Mutating a minibinder against UPF0225 protein BKD30_07585

The target is the bacterial UPF0225 protein BKD30_07585.

Target sequence: MSTESGRVAGSGPTASRPAGSRPAARACPCGSGAGYTECCGPLHDGGSAPTAEALMRSRYSAYALGLDAYLRDSWHPSTRPLAIELDDGTQWRRLQIVDVDRGGADDDVGVVEYRAGYRNPRGAAVLHERSRFRRENGRWLYVDGDMLT

Starting binder sequence: NKKKEEKRKKLAEAIKKDTEKSEKLLNFLEKNGGEEISLEDLEKFIDKVEALMWDISNFIFFEAENIEEMKEYYKRAIKVYFALQKILAKRLQ

Folding the sequences together gives this model.
Amino acid sequence: MSTESGRVAGSGPTASRPAGSRPAARACPCGSGAGYTECCGPLHDGGSAPTAEALMRSRYSAYALGLDAYLRDSWHPSTRPLAIELDDGTQWRRLQIVDVDRGGADDDVGVVEYRAGYRNPRGAAVLHERSRFRRENGRWLYVDGDMLT
Amino acid sequence: NKKKEEKRKKLAEAIKKDTEKSEKLLNFLEKNGGEEISLEDLEKFIDKVEALMWDISNFIFFEAENIEEMKEYYKRAIKVYFALQKILAKRLQ
């Protein structure tokens, strides 16, 4: 997802939606099983992610909802792309956390490995990434990751 | 562990059944020119095949056995998905 050099357009998880909208009564796009307003929504509204995994889930949801400002603000400056393009027809459909290494409340570094299912005009596929995170000044930030196919 | 093995076997059987079912429905649509169901139902069918592809890819990634068999089911599901997308594209022309 985020290793696509910031040129990932996020479509909402529903068939039709306004850009940037956050459906208050719906399931969170990250697939946690919680509602958006009890999961990623507060983070999109300015709350701090308590863990690297929480940040990763919130960034996935931001891709799905087209929240490019959030993606930019949660990206470590050293690796942040010049532009983030989210309107390329990609629909993010599923997320599975594979592994988490550190990234807890007492850590300053973390790694989250995940698989994300998406659909675009060319078909359906899976993004598999092992993503690195750092906490600086009390904030978790996405750094970069390795594409695992 | 016997419990984990039974769960894996049930999942593999479900994948097999769903793959075969998707191919049968595709064959029906291809024989009848793809007009036999509504656009809405065609979209739902595509979504179900997408979910099947996801389930197979997760099986391949997480399970230690039956990997080669599941790779064949994955290839078959991809073919169904692509064929359904072509039918949808013709319906939208």
């Amino acid at each position: 997802m985020s290793t696509e050099s910031g040129r990932v357009a996020g479509s909402g998880p529903t068939a039709s939606r306004p850009a940037g909208s956050r459906p208050a009564a719906r399931a969170c796009p990250c697939g946690s099983g919680a509602g958006y307003t009890e999961c990623c929504g507060p983070l999109h509204d300015g709350g701090s992610a308590p863990t690297a995994e929480a940040l990763m889930r919130s960034r996935y949801s931001a891709y799905a909802l087209g929240l490019d400002a959030y993606l930019r603000d949660s990206w470590h400056p050293s690796t942040r792309p010049l532009a983030i393009e989210l309107d390329d027809g990609t629909q993010w459909r599923r997320l599975q956390i594979v592994d988490v290494d550190r990234g807890g409340a007492d850590d300053d570094v973390g790694v989250v490995e995940y698989r994300a299912g998406y659909r675009n005009p060319r078909g359906a596929a899976v993004l598999h990434e092992r993503s690195r995170f750092r906490r600086e000044n009390g904030r978790w930030l996405y750094v970069d990751g390795d594409m695992l196919t | 562990n016997k419990k984990k093995e039974e769960k894996r076997k049930k999942l593999a059987e479900a994948i097999k059944k769903d793959t075969e079912k998707s191919e049968k429905l595709l064959n029906f649509l291809e024989k009848n020119g793809g007009e036999e169901i509504s656009l809405e139902d065609l979209e739902k069918f595509i979504d179900k095949v997408e979910a099947l592809m996801w389930d197979i890819s997760n099986f391949i990634f997480f399970e230690a056995e039956n990997i080669e068999e599941m790779k064949e089911y994955y290839k078959r599901a991809i073919k169904v998905y692509f064929a359904l997308q072509k039918i949808l594209a013709k319906r939208l022309q």

All structures and binding changes here are computed predictions, not measurements.

The binder's Ser57, in helix 2, hydrogen bonds to the target's Arg115. Would S57A hurt how the binder sticks? Yes, it is predicted to hurt. The alanine variant cannot be placed on the target with confidence, perhaps because it lacks the hydrogen-bonding hydroxyl. The starting design stays.

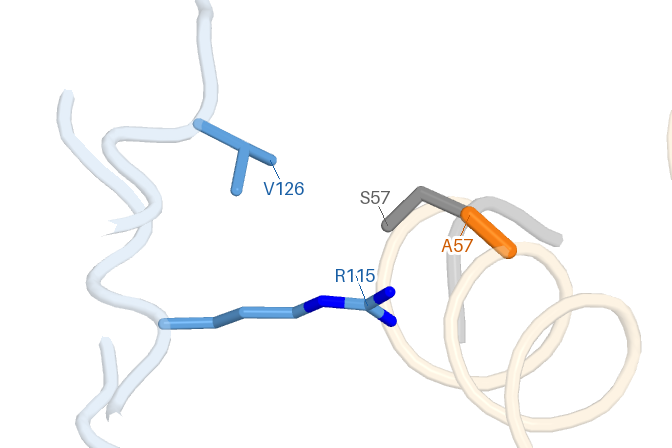
S57A near target Arg115 and Val126, with the old side chain in gray, the new one in orange and target residues in blue. Only one of the repeated predictions is pictured each time, with dashes for its possible hydrogen bonds; only those that persist from model to model count as bonds in the text.

In helix 3, the binder's Tyr81 hydrogen bonds to target Arg119 and rests against Gly123 and Ala124. How would Y81F change the interaction? It should strengthen it. Phenylalanine keeps both packing contacts and now lies against Arg119, which suggests that the ring matters more than the hydroxyl. Y81F is carried forward.

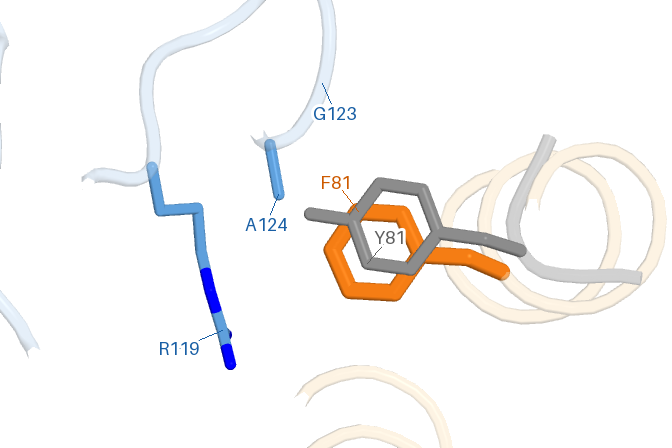
Y81F beside target Arg119, Gly123 and Ala124.

S57E puts an acid in place of the binder serine that bonds to target Arg115. Before it goes on an order sheet, does it hurt binding? Yes, predicted binding falls far below that of the best design so far, and no reliable pose emerges. A salt bridge looks tempting, but glutamate may be too long for this spot.

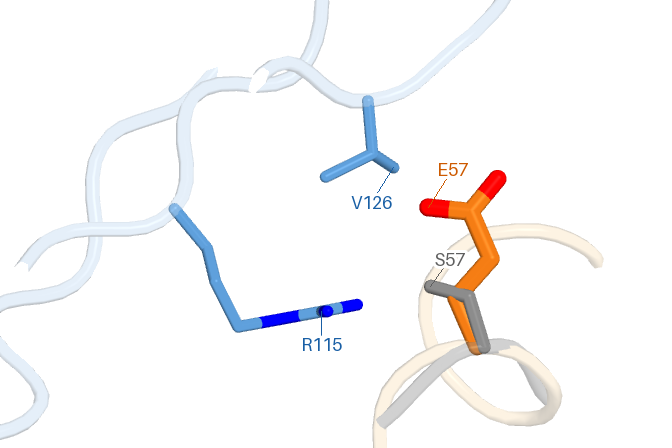
S57E laid onto the earlier design's pose, with target Arg115 and Val126.

The binder's Trp54, in helix 2, lies across target Arg94, Gln96, Arg115, Ala116, Gly117 and Val126. How would you characterise the effect of W54S? It is very unfavourable for predicted binding, and the binder's placement becomes uncertain. Glycine has no side chain, so Gly117 probably leaves a hollow on the target's strands that tryptophan can cover and serine cannot.

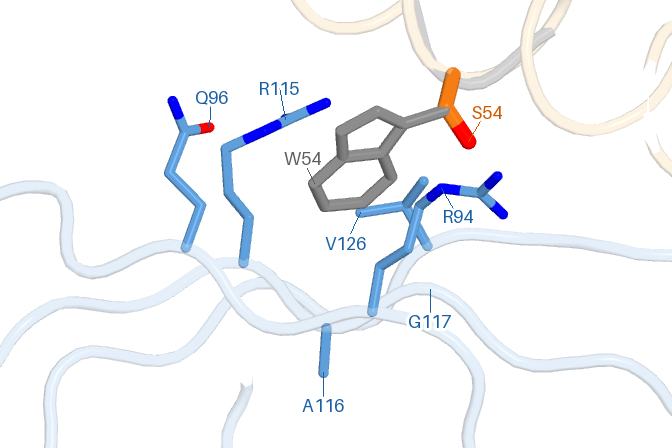
W54S laid onto the earlier design's pose, with target Arg94, Gln96, Arg115, Ala116, Gly117 and Val126.

The binder's Phe82, in helix 3, only grazes target Arg122. Would F82K hurt binding? No, it is predicted to help a great deal. Lysine itself just brushes Arg122 and Gly123, but the binder's Gln85 gains hydrogen bonds to the backbone of target Asn120 and Gly123, while Ser57 loses its backbone hydrogen bond to target Arg115. The benefit may be indirect, with lysine letting helix 3 settle against the target. F82K joins Y81F in the best design so far.

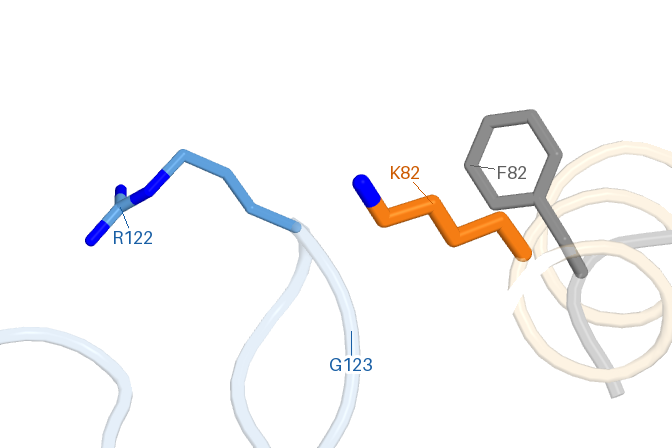
F82K beside target Arg122 and Gly123.

With the binder's Gln85, in helix 3, now bonded to the backbone of target Asn120 and Gly123, how would Q85W change the interaction? It is expected to weaken it sharply. Tryptophan leans on target Arg119 and Pro121 and bonds to the backbone of Pro121, but these contacts apparently cannot replace those of the slimmer amide.

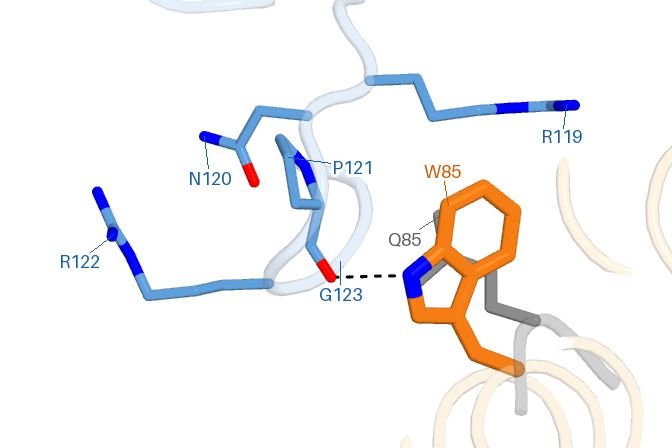
Q85W with the target stretch from Arg119 to Gly123.

The binder's Glu50, in helix 2, packs against target Arg93 and forms salt bridges with Arg93, Arg94 and Arg119. Would ordering E50A cost us binding? Yes, modelled binding suffers badly, and no dependable complex is found. The likely reason is that alanine offers this cluster of arginines no opposing charge.

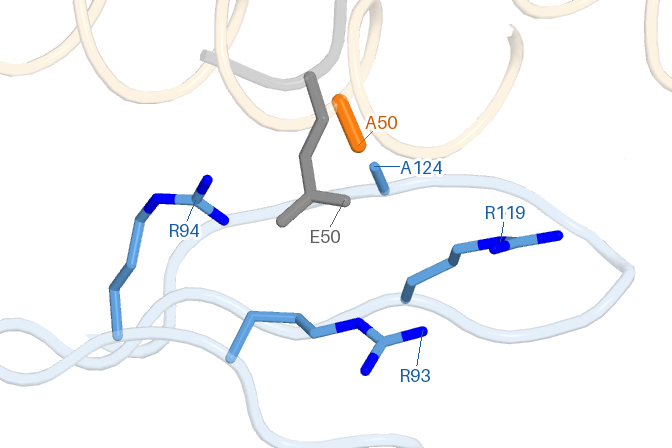
E50A among target Arg93, Arg94, Arg119 and Ala124.

The binder's Lys82 makes only glancing contact with target Arg122 and Gly123. What is the effect of reversing its charge with K82D? The prediction is strongly unfavourable. Aspartate hardly reaches Gly123, and although the binder's Asn58 gains a hydrogen bond to target Gln96, Gln85 loses its bonds to the target backbone. As with phenylalanine, the trouble may be that Gln85 is poorly positioned. Lysine stays.

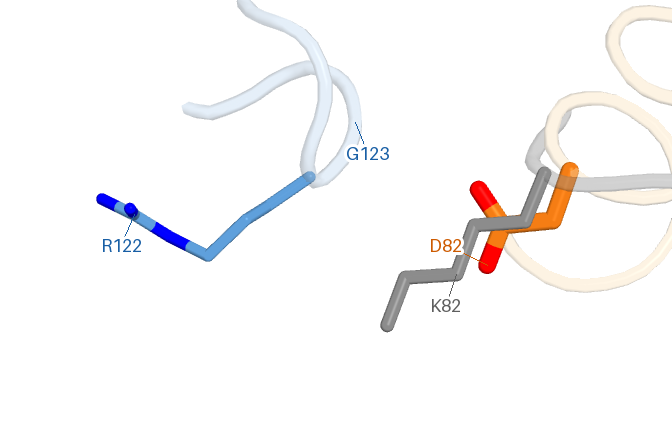
K82D beside target Arg122 and Gly123.

The binder's Ile78, in helix 3, has no lasting contact with the target. Would I78S hurt how the binder sticks? No, it is actually predicted to help. Serine makes no steady contact either, so direct contacts do not explain the gain. The binder's Lys82, one helical turn away, now packs against target Arg122 and Gly123, possibly because a smaller neighbour gives it room. I78S is kept alongside Y81F and F82K.

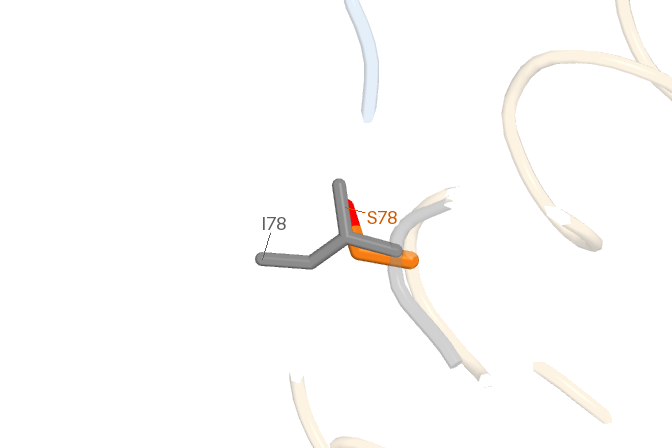
I78S, with no target residue close enough to be drawn.

Return to the binder's Glu50, paired with target Arg93, Arg94 and Arg119. How would E50Q change the interaction? It should weaken it greatly. Glutamine hydrogen bonds to target Arg119 and the Tyr118 backbone and rests on Arg119 and Ala124, but the salt bridges are gone. Since it is nearly the same shape as glutamate, this result, together with alanine's, points to charge as the need here.

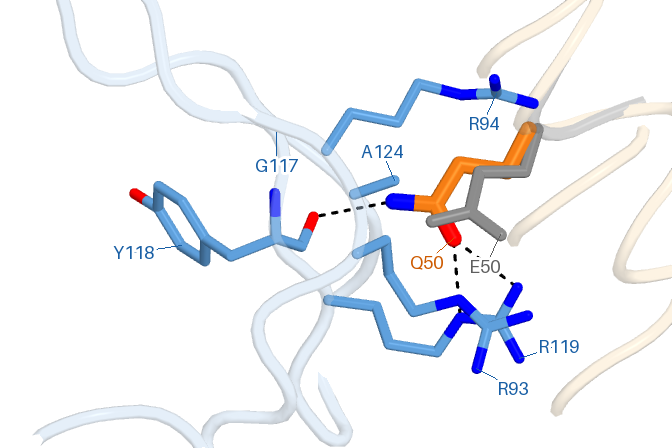
E50Q among target Arg93, Arg94, Gly117, Tyr118, Arg119 and Ala124.

The binder's Ser57 still has a hydrogen bond to target Arg115. Before we order S57Q, should we expect it to hurt? Yes, computed binding drops steeply. Glutamine gives up that bond and lies against target Val126. The binder's Phe61 also comes away from target Arg115, and its Lys82 from Arg122 and Gly123, so extra length here seems to disturb the wider interface.

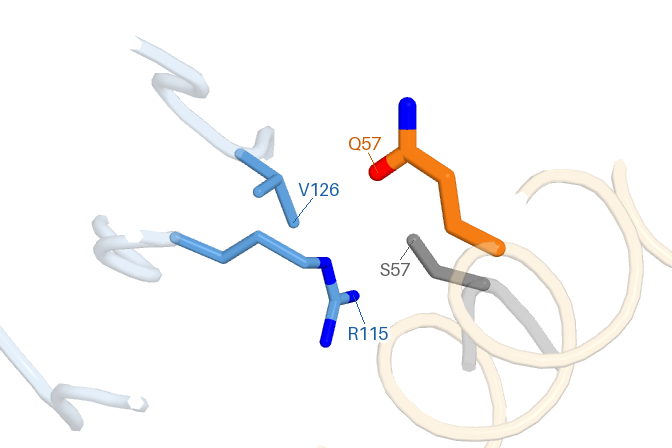
S57Q near target Arg115 and Val126.

How would you characterise S57R, which swaps the same serine, the partner of target Arg115, for a positive side chain? It is predicted to be highly unfavourable, with no trustworthy pose. Repulsion from Arg115 may contribute, but long side chains fare badly here whether negative, neutral or positive, making size the likelier common cause.

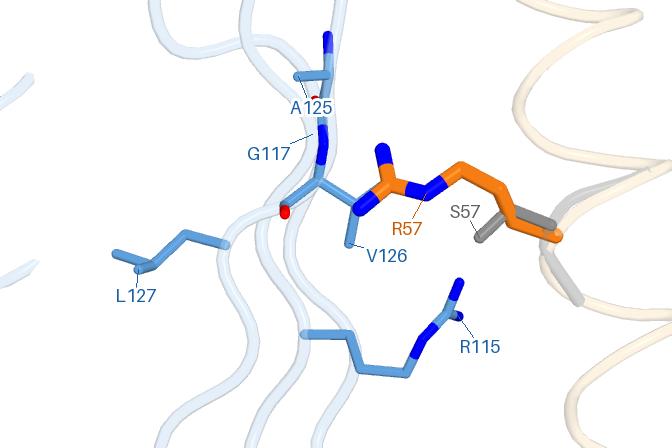
S57R laid onto the earlier design's pose, with target Arg115, Gly117, Ala125, Val126 and Leu127.

The binder's Gln85 reaches the backbone of target Asn120 and Gly123. Would Q85V hurt binding? Yes, it is predicted to. Valine holds no consistent contact with the target, and the binder's Lys82 loses its packing on Arg122 and Gly123. A short, nonpolar side chain cannot make glutamine's hydrogen bonds, which probably help hold helix 3 close.

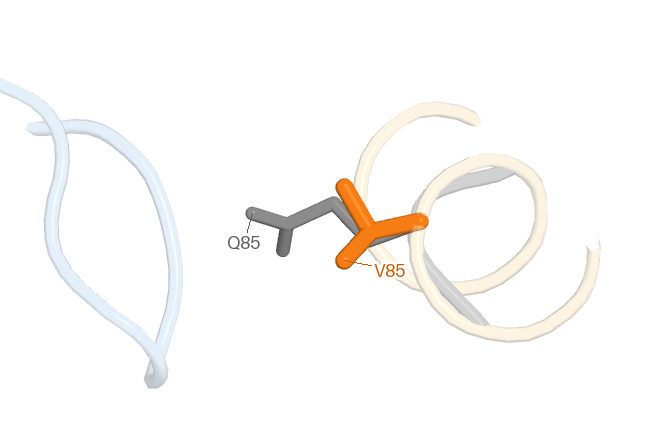
Q85V, with the old binder laid onto the new pose and no target residue near enough to be drawn.

The binder's Phe81 sits against target Arg119, Gly123 and Ala124. How would F81T change the interaction? It is expected to weaken it severely, and the binding pose is left in doubt. Threonine is presumably too small to span the patch that both phenylalanine and tyrosine cover.

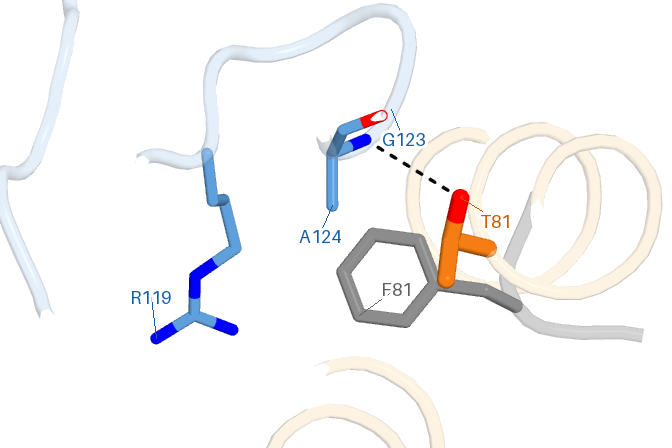
F81T beside target Arg119, Gly123 and Ala124.

In the best design so far, the binder's Trp54 covers target Arg94, Gln96, Arg115, Gly117 and Val126. If W54Y goes on the order sheet, does binding suffer? Yes, the predicted loss is large, and the variant finds no convincing position on the target. With serine also faring poorly, the site appears to need the breadth and shape of tryptophan's double ring.

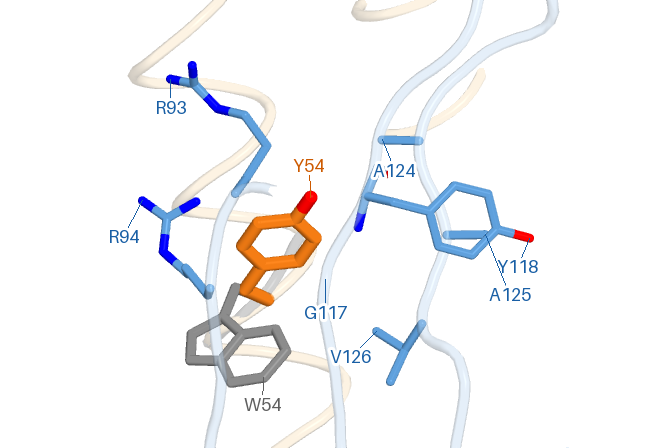
W54Y laid onto the earlier design's pose, with target residues including Arg94, Gly117 and Val126.

What is the effect of Q85E, which puts an acid where the binder's amide bonds to the backbone of target Asn120 and Gly123? It is unfavourable for modelled binding. Glutamate forms a salt bridge with target Arg119, but the backbone bonds disappear, as does the packing of binder Lys82 on Arg122 and Gly123. Glutamine can donate hydrogen bonds to backbone carbonyls while charged glutamate cannot, which may explain the difference.

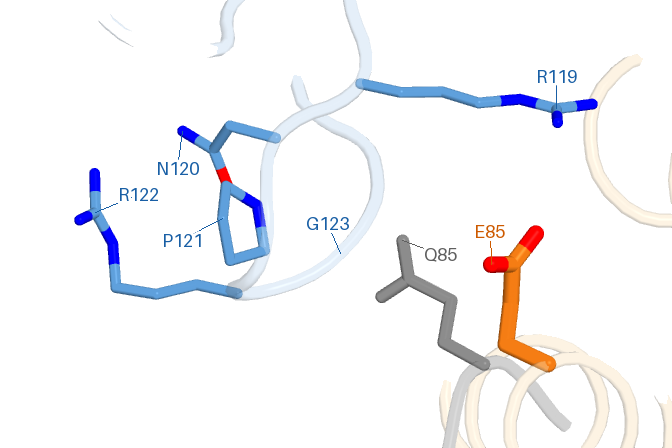
Q85E with the target stretch from Arg119 to Gly123.

The best design overall carries Y81F, F82K and I78S. Its interface is modelled with confidence, and it is predicted to bind far better than the starting design.

Final binder sequence: NKKKEEKRKKLAEAIKKDTEKSEKLLNFLEKNGGEEISLEDLEKFIDKVEALMWDISNFIFFEAENIEEMKEYYKRASKVFKALQKILAKRLQ

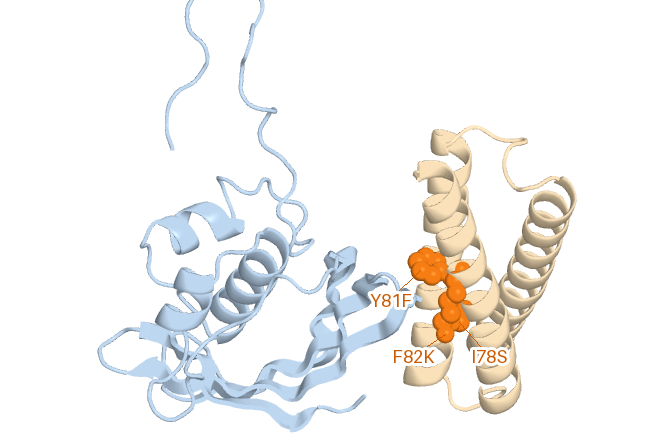
The whole final complex, with the target in pale blue, the binder in pale orange and the side chains that differ from the start as orange spheres.

So what does this target want from a binder? Along helix 2, the predictions favor acids facing its arginine-rich strands: binder Asp47 pairs with target Arg93 and Arg119, and Glu50 with those and Arg94. They also favor tryptophan at 54, over target Gly117, and a small hydrogen-bonding serine at 57, beside target Arg115. The binder's Met53, Asn58, Phe61 and Phe62 add further contacts, though like Asp47 they are untested by mutation.

Along helix 3, the predictions favor phenylalanine at 81 for packing, lysine at 82 beside the target's loop, glutamine at 85 to bond with the target backbone, and serine at 78, whose help seems indirect. They argue against neutralising Glu50, shrinking the rings at 54 or 81, lengthening Ser57 or removing its hydroxyl, and giving up the amide at 85. Nor do the target's many arginines make every acid welcome: a new one at binder position 57, 82 or 85 lowers predicted binding.